User: A loop phenylalanine sits amid the site where a helical minibinder meets its target, a porin family protein from Maribacter.

The target sequence is MNRANAQDFNMGIKGGLNYSKTIAPGDDPFSARTSFHAGVFAEIPLRGKFSFHPEILYSSQGTKIKYARLENFDSPSVNQNDDVFVAKAEFLLIPLITRFNFNQNISLELGPQIGFEVSGGSFIDYGPTLGVGIDLPKNFSIQFRSYLGVSNVFRKSIVENQSLSDKIYYGLLQLSVGYVIF

The starting binder is SELERMIRELRAEARVLEELIADPDVSEEERRSYRYNYDLVMRKLGYLIHKLIEERRERRRRHHQ

Computed backbone of the complex, before any changes:
Amino acid sequence: MNRANAQDFNMGIKGGLNYSKTIAPGDDPFSARTSFHAGVFAEIPLRGKFSFHPEILYSSQGTKIKYARLENFDSPSVNQNDDVFVAKAEFLLIPLITRFNFNQNISLELGPQIGFEVSGGSFIDYGPTLGVGIDLPKNFSIQFRSYLGVSNVFRKSIVENQSLSDKIYYGLLQLSVGYVIF
Amino acid sequence: SELERMIRELRAEARVLEELIADPDVSEEERRSYRYNYDLVMRKLGYLIHKLIEERRERRRRHHQ
């Protein structure tokens, strides 16, 4: 009767939209960029109304940047049709979510998330993620998540002898559709 | 100013990275790394240039009185 470990869990796939930006203190030149994520998840029941919901996601992220190409700083019309540069970063995300299931349809989600930059650097981002899940008929679901990285994005440049003292972070909003396969 | 010096240095770094990204002799792995660093330099430039613009606006407001 060792069927207690007979897979009392679900697995599935998910995908959806990203709305990401670099976040700086005060007024900043960054605006959000829309992109995509996709991946897999598991749902492992715990005690009571809690469950563990780990994920592995590919996540295309980035930000739009005002002024990055600006050469002339003396013009009083510095914001006239500015060149907006799109900075990109691709991550492998591992959200480690604990869910509280209010009822059969609605859950709150909270947990740490680790991100490994995979588009050319070796940056590791981490921070809290918070969200809401809505389970739908026929094994579909909708998820909304808000993530704030606490790793400082600006690192000292080898070319630049001085470090930036301001702390700059990654922010991410996600809207997802999930499907339980098993 | 110190801010203007940092901007000039980052622009020089950006130009070097542009040349490396365009170099047909670099591997695709190296090119991805240069692109990543280029995008990071552009974030730094945007942030610093924004600060410079705000500092100049603040100085102009004080002298307008």

How do they fit together?

Reply: A structure prediction model generates all the structures and binding outcomes here, and none is measured. That phenylalanine is the target's Phe154, which lies against Arg43, Lys44 and Tyr47 on the binder's second helix. This helix supplies most of the interface, with help from the first. Each trial is compared with the reference, meaning the best design so far.

User: What does L40Q/K44E do?

Reply: Binder Leu40 grazes target Val153, Phe154 and Arg155, while Lys44 rests on Phe154 and Leu164 and hydrogen bonds to the Arg155 backbone. Predicted binding is improved, and this becomes the reference. Gln40 has no steady contact, but Glu44 keeps the backbone bond, reaches Ile158 and forms a salt bridge with Arg155, as does binder Glu13. Replacing a positive charge with a negative one beside an arginine plausibly helps, though neither substitution is tested alone.

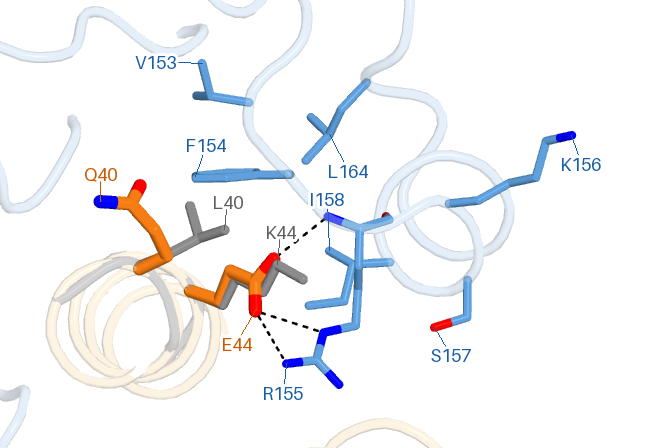
L40Q/K44E beside target Val153, Phe154, Arg155 and Ile158, with old side chains gray, new ones orange and target residues blue. In every panel, a dashed line is a polar contact in that particular model; the description keeps to bonds found in a majority of the models.

User: What about R56I?

Reply: Arg56, late in the second helix, forms a salt bridge with target Asp74. Predicted binding is essentially unchanged, so the reference stays. Isoleucine finds no steady partner, suggesting that the bridge adds little.

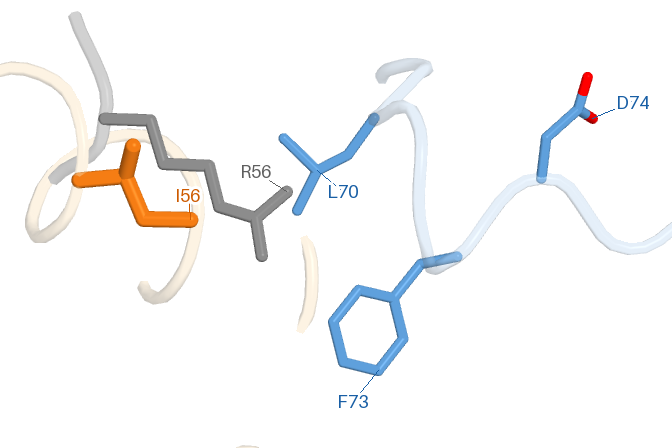
R56I near target Leu70, Phe73 and Asp74.

User: How does H50Y fare?

Reply: Binder His50 lies against target Asp27, Asp28, Pro29 and Tyr67, hydrogen bonding to the Asp27 backbone. Predicted binding is greatly reduced. The binder can no longer be placed reliably, so its new contacts are unknown. A hydroxyl-tipped ring may be too long for this spot.

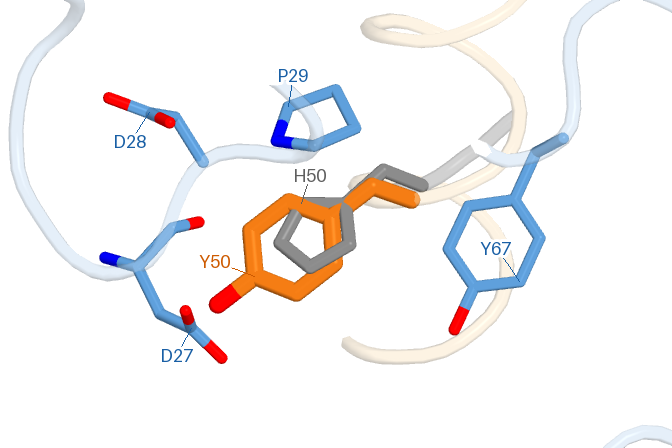
H50Y laid onto the earlier design's pose, with target Asp27, Asp28, Pro29 and Tyr67.

User: And L10F/R60E?

Reply: Leu10, on the first helix, brushes target Arg155 and Ile158, and binder Arg60 has no steady contact. The pair leaves predicted binding about the same. Phe10 settles against Ile158, apparently to little benefit, and Glu60 stays free of the target.

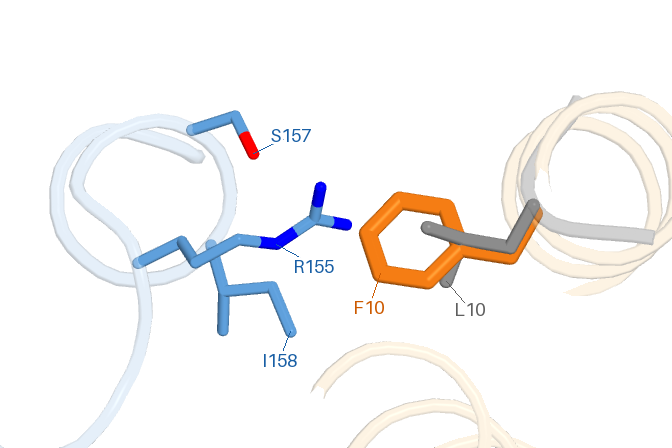
L10F near target Arg155, Ser157 and Ile158.

User: What happens with R43Y?

Reply: Binder Arg43 sits among target Phe30, Thr63, Ile65, Val153 and Phe154, hydrogen bonding to Thr22 and the Val153 backbone. Predicted binding is reduced. Tyrosine keeps the Thr22 bond and reaches Ala87 and Ile168, but gives up Phe154 and the Val153 bond. Binder Asp39 also loses its bond to the target's Lys88 backbone. A rigid ring may fit this largely nonpolar pocket only by shifting its neighbors.

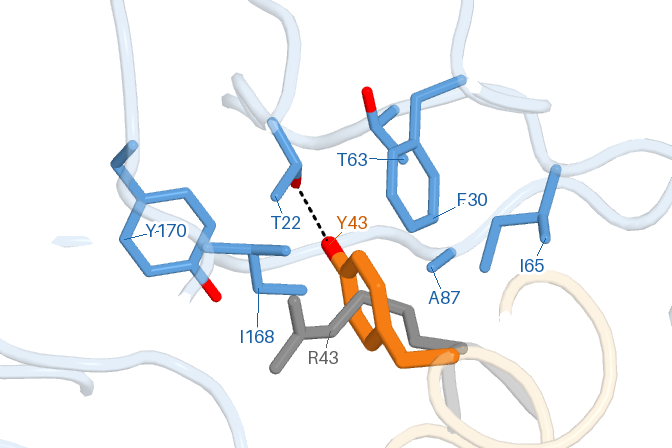
R43Y among target Thr22, Phe30, Thr63, Ile65, Ala87 and Ile168.

User: What does R60A do?

Reply: Arg60, near the binder's C-terminus, has no lasting contact with the target. Predicted binding holds level. Alanine has none either, as befits a position outside the interface.

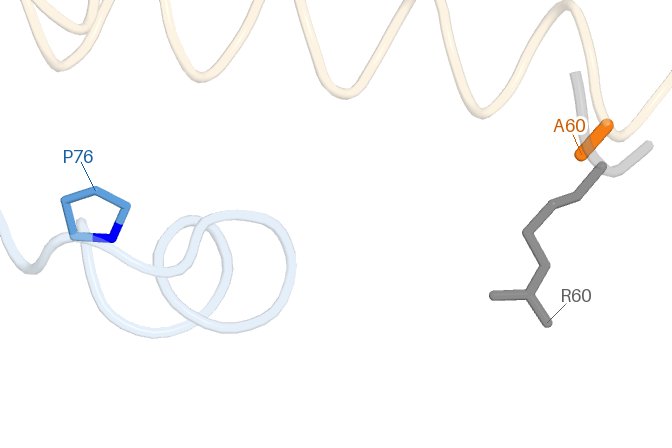
R60A with target Pro76.

User: How about R32K/Y47H?

Reply: Binder Arg32 skims target Ser119 and Gly120, whereas Tyr47 nestles against Ala24, Phe30, Phe154 and Leu164. Predicted binding is sharply reduced, and no dependable pose emerges. A smaller, more polar histidine might cover that hydrophobic patch poorly, but this trial cannot separate the substitutions.

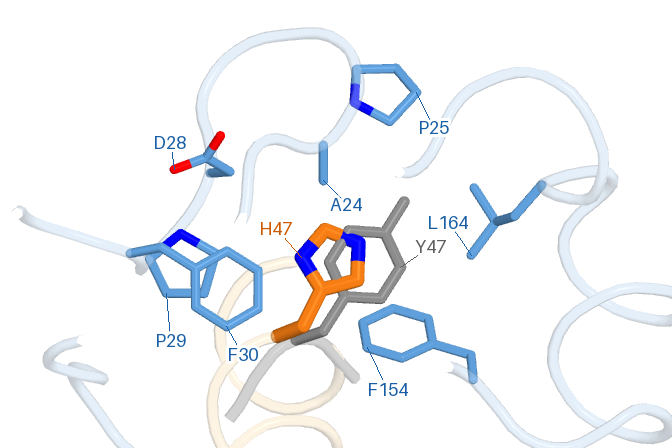
Y47H laid onto the earlier design's pose, with target Ala24, Phe30, Phe154 and Leu164.

User: And L48Q?

Reply: Binder Leu48 rests against target Ile158 and Gln162. Here predicted binding is greatly reduced, with the binder's placement left uncertain. Glutamine is similar in size but polar, so the likely cost is lost hydrophobic packing, against the target or within the binder.

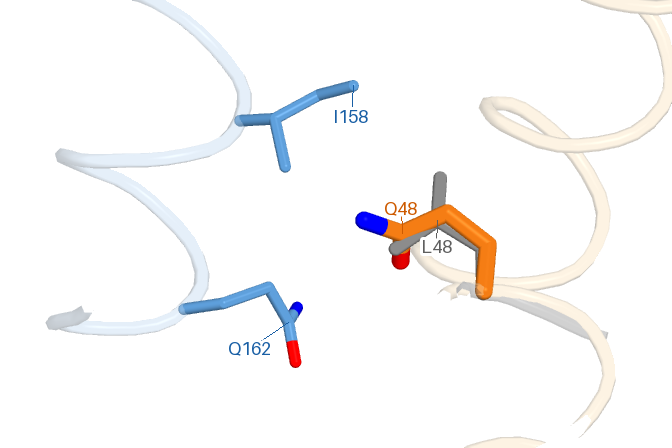
L48Q laid onto the earlier design's pose, with target Ile158 and Gln162.

User: What comes of K51S?

Reply: In the reference, binder Lys51 only grazes target Gln162. Predicted binding is effectively unchanged. Serine hydrogen bonds to Gln162, but such a bond may simply replace one to water.

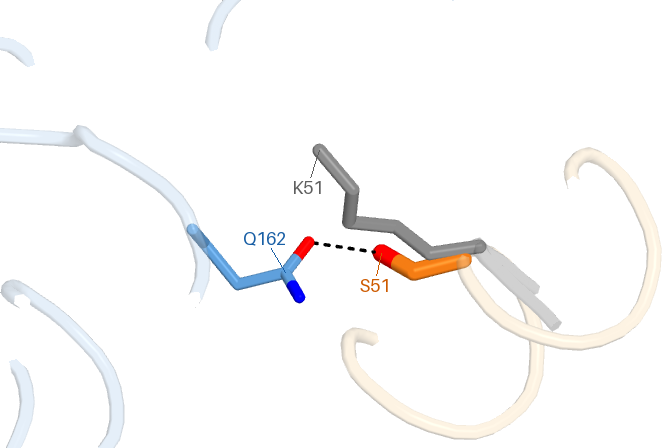
K51S beside target Gln162.

User: What about L3Q/L48Q?

Reply: Binder Leu3 lightly touches target Gln162, and Leu48 lies on Ile158 and Gln162. Predicted binding is heavily reduced, with no trustworthy pose. L48Q does this alone, so the effect of L3Q cannot be read.

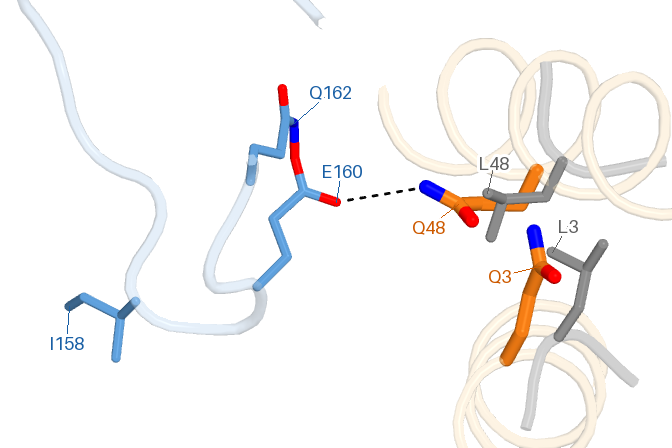
L3Q/L48Q with target Ile158, Glu160 and Gln162.

User: How does R43I fare?

Reply: Binder Arg43 occupies the pocket around target Phe30, Thr63 and Ile65, bonding to Thr22 and the Val153 backbone. Predicted binding is improved, and R43I joins L40Q/K44E in the reference. Isoleucine fits against Thr22, Phe30, Thr63, Ile65 and Ala87 without either hydrogen bond. A compact hydrophobic side chain probably suits this pocket because it avoids both arginine's buried charge and tyrosine's bulk.

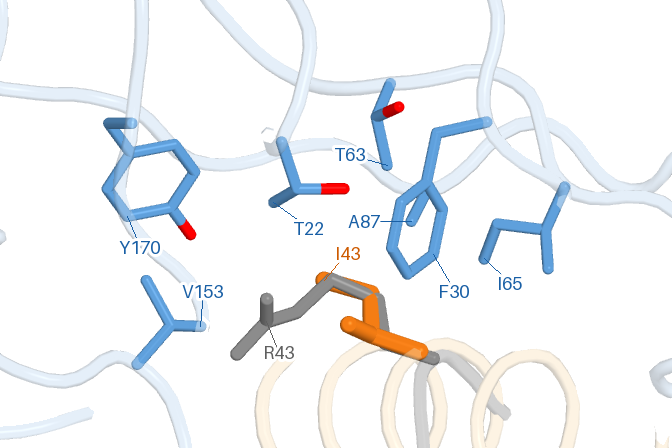
R43I among target Thr22, Phe30, Thr63, Ile65 and Ala87.

User: What happens with R32K/H50F?

Reply: Binder Arg32 skims target Ser119 and Gly120, while His50 bonds to the Asp27 backbone and touches Asp28, Pro29 and Tyr67. Predicted binding is about unchanged, and the reference stands. Lys32 remains marginal, and Phe50 keeps the packing without the hydrogen bond. This hints that the hydroxyl is the trouble in H50Y, and Y47H the trouble in R32K/Y47H, although those trials use a different reference.

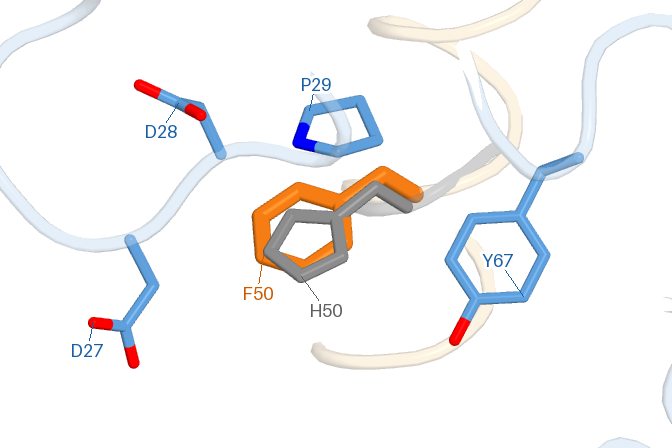
H50F against target Asp27, Asp28, Pro29 and Tyr67.

User: And H50L?

Reply: This replaces the same histidine, between the target's Asp27 loop and Tyr67. Predicted binding stays much the same. Leucine covers Asp27, Asp28 and Pro29 and trades Tyr67 for Leu70, so neither a ring nor the hydrogen bond seems necessary.

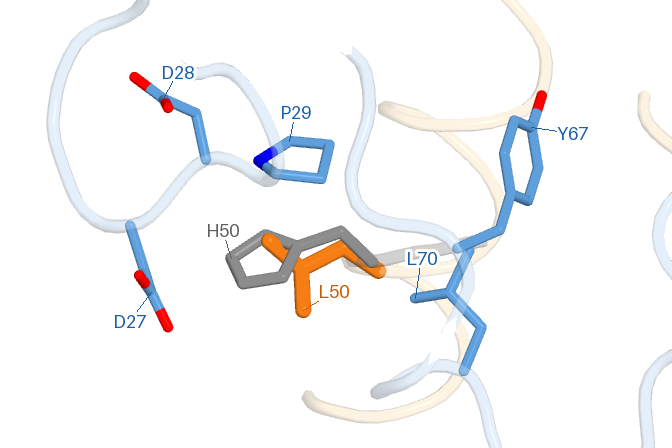
H50L with target Asp27, Asp28, Pro29, Tyr67 and Leu70.

User: What does Q40L/R57N do?

Reply: In this reference, binder Gln40 bonds to the target's Val153 backbone and leans on Arg155, while Arg57 brushes Tyr67. There is no clear change in predicted binding. Leu40 lies against Val153 and Arg155, and Asn57 has no steady contact. Since restoring leucine appears harmless, K44E is the likelier source of the gain from L40Q/K44E.

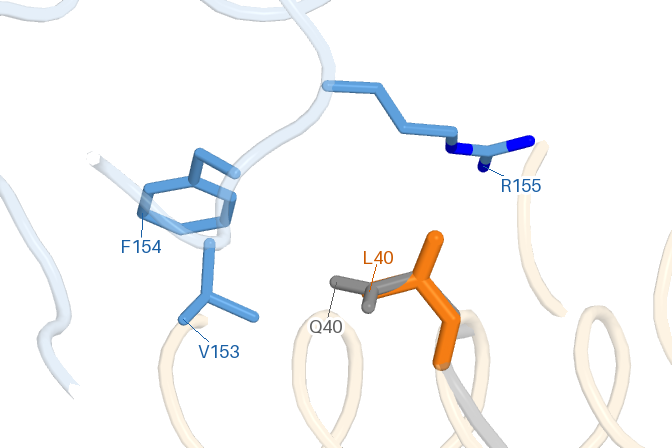
Q40L beside target Val153, Phe154 and Arg155.

User: How about R56H?

Reply: Binder Arg56 now rests on target Phe73 as well as pairing with Asp74. Predicted binding is essentially unchanged. Histidine hardly reaches either, again suggesting that these contacts are dispensable.

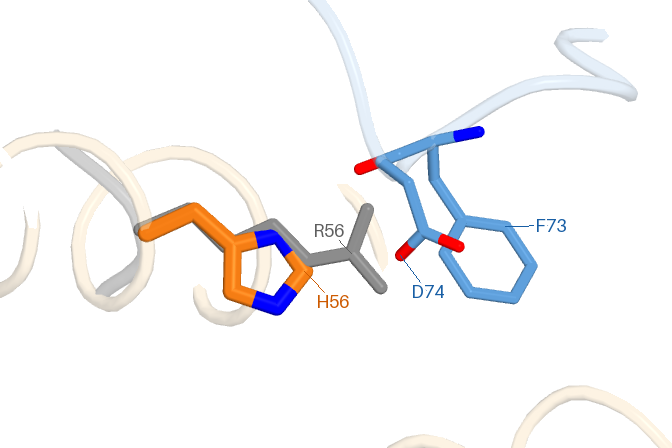
R56H near target Phe73 and Asp74.

User: What comes of E13M/Y47F?

Reply: Binder Glu13 forms a salt bridge with target Arg155. Tyr47 contacts target Ala24, Phe30, Phe154 and Ile168 and hydrogen bonds to Asp166. Together the substitutions reduce predicted binding. Met13 touches Ile158 in place of the bridge, and Phe47 stays against Ala24, Phe30 and Asp166 but loses the hydrogen bond, Phe154 and Ile168. The missing charge, the missing hydroxyl or both could be responsible.

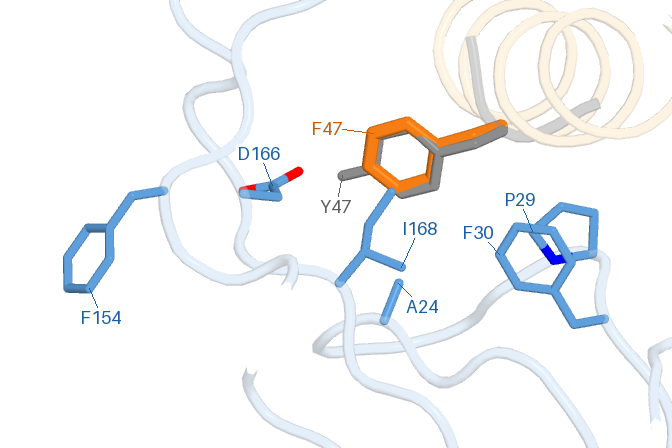
Y47F among target Ala24, Phe30, Phe154, Asp166 and Ile168.

User: And S33Q/R56V?

Reply: Binder Ser33 bonds to the target's Gly120 backbone, and Arg56 meets Phe73 and Asp74. Predicted binding holds steady. Gln33 simply rests on Gly120 and Val56 has no lasting contact, so these outlying polar interactions appear to matter little.

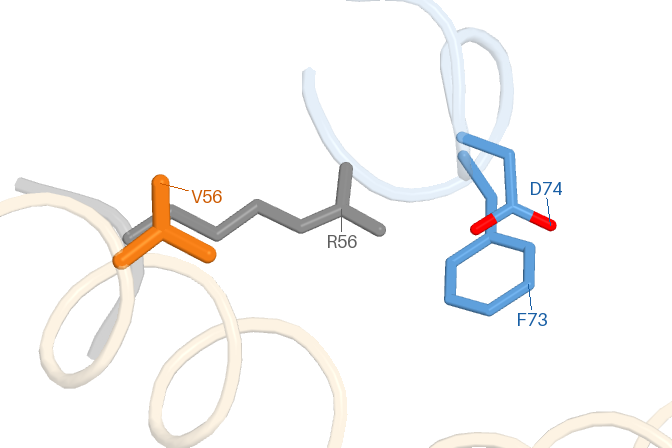
R56V near target Phe73 and Asp74.

User: What about R15H?

Reply: Arg15, on the first helix, just reaches target Glu71. Predicted binding is about the same, and the reference is kept. Histidine's contact is equally faint, consistent with a peripheral position.

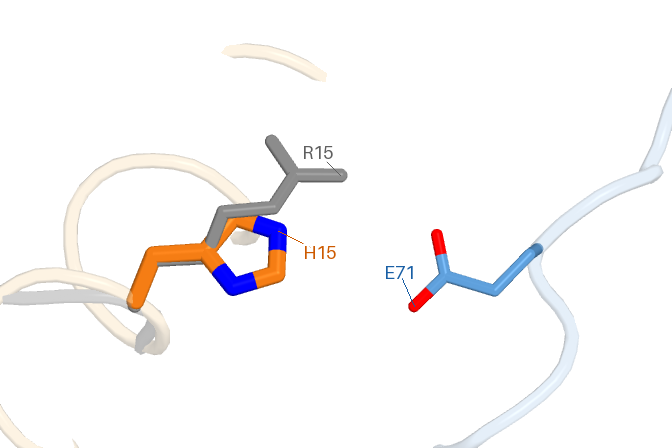
R15H near target Glu71.

User: Which design comes out best overall?

Reply: The one carrying L40Q/R43I/K44E, whose predicted binding is greatly improved over the start and whose interface is modelled with confidence.

Its sequence is SELERMIRELRAEARVLEELIADPDVSEEERRSYRYNYDQVMIELGYLIHKLIEERRERRRRHHQ

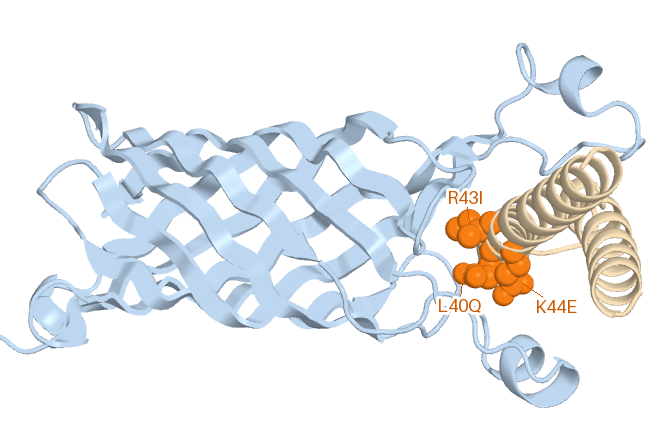
The whole final complex, with the target pale blue, the binder pale orange and the L40Q/R43I/K44E side chains as orange spheres.

User: What does this target want from a binder?

Reply: The predictions favor a helix whose middle presents hydrophobic side chains with an acid alongside. At binder position 43 they favor compact isoleucine for the pocket around target Phe30 and Ile65. They favor keeping leucine at 48 and probably tyrosine at 47, where the ring meets target Phe30 and Phe154 and the hydroxyl reaches Asp166. Glutamate at 44, and perhaps at 13, complements target Arg155, though the evidence for positions 13, 44 and 47 comes from paired substitutions.

Binder position 50 accepts histidine, phenylalanine or leucine, and positions 10, 15, 32, 33, 40, 51, 56, 57 and 60 appear tolerant of the substitutions tried. The predictions argue against tyrosine at 43 or 50, glutamine at 48 and probably histidine at 47, and they give little reward for extra contacts around the rim.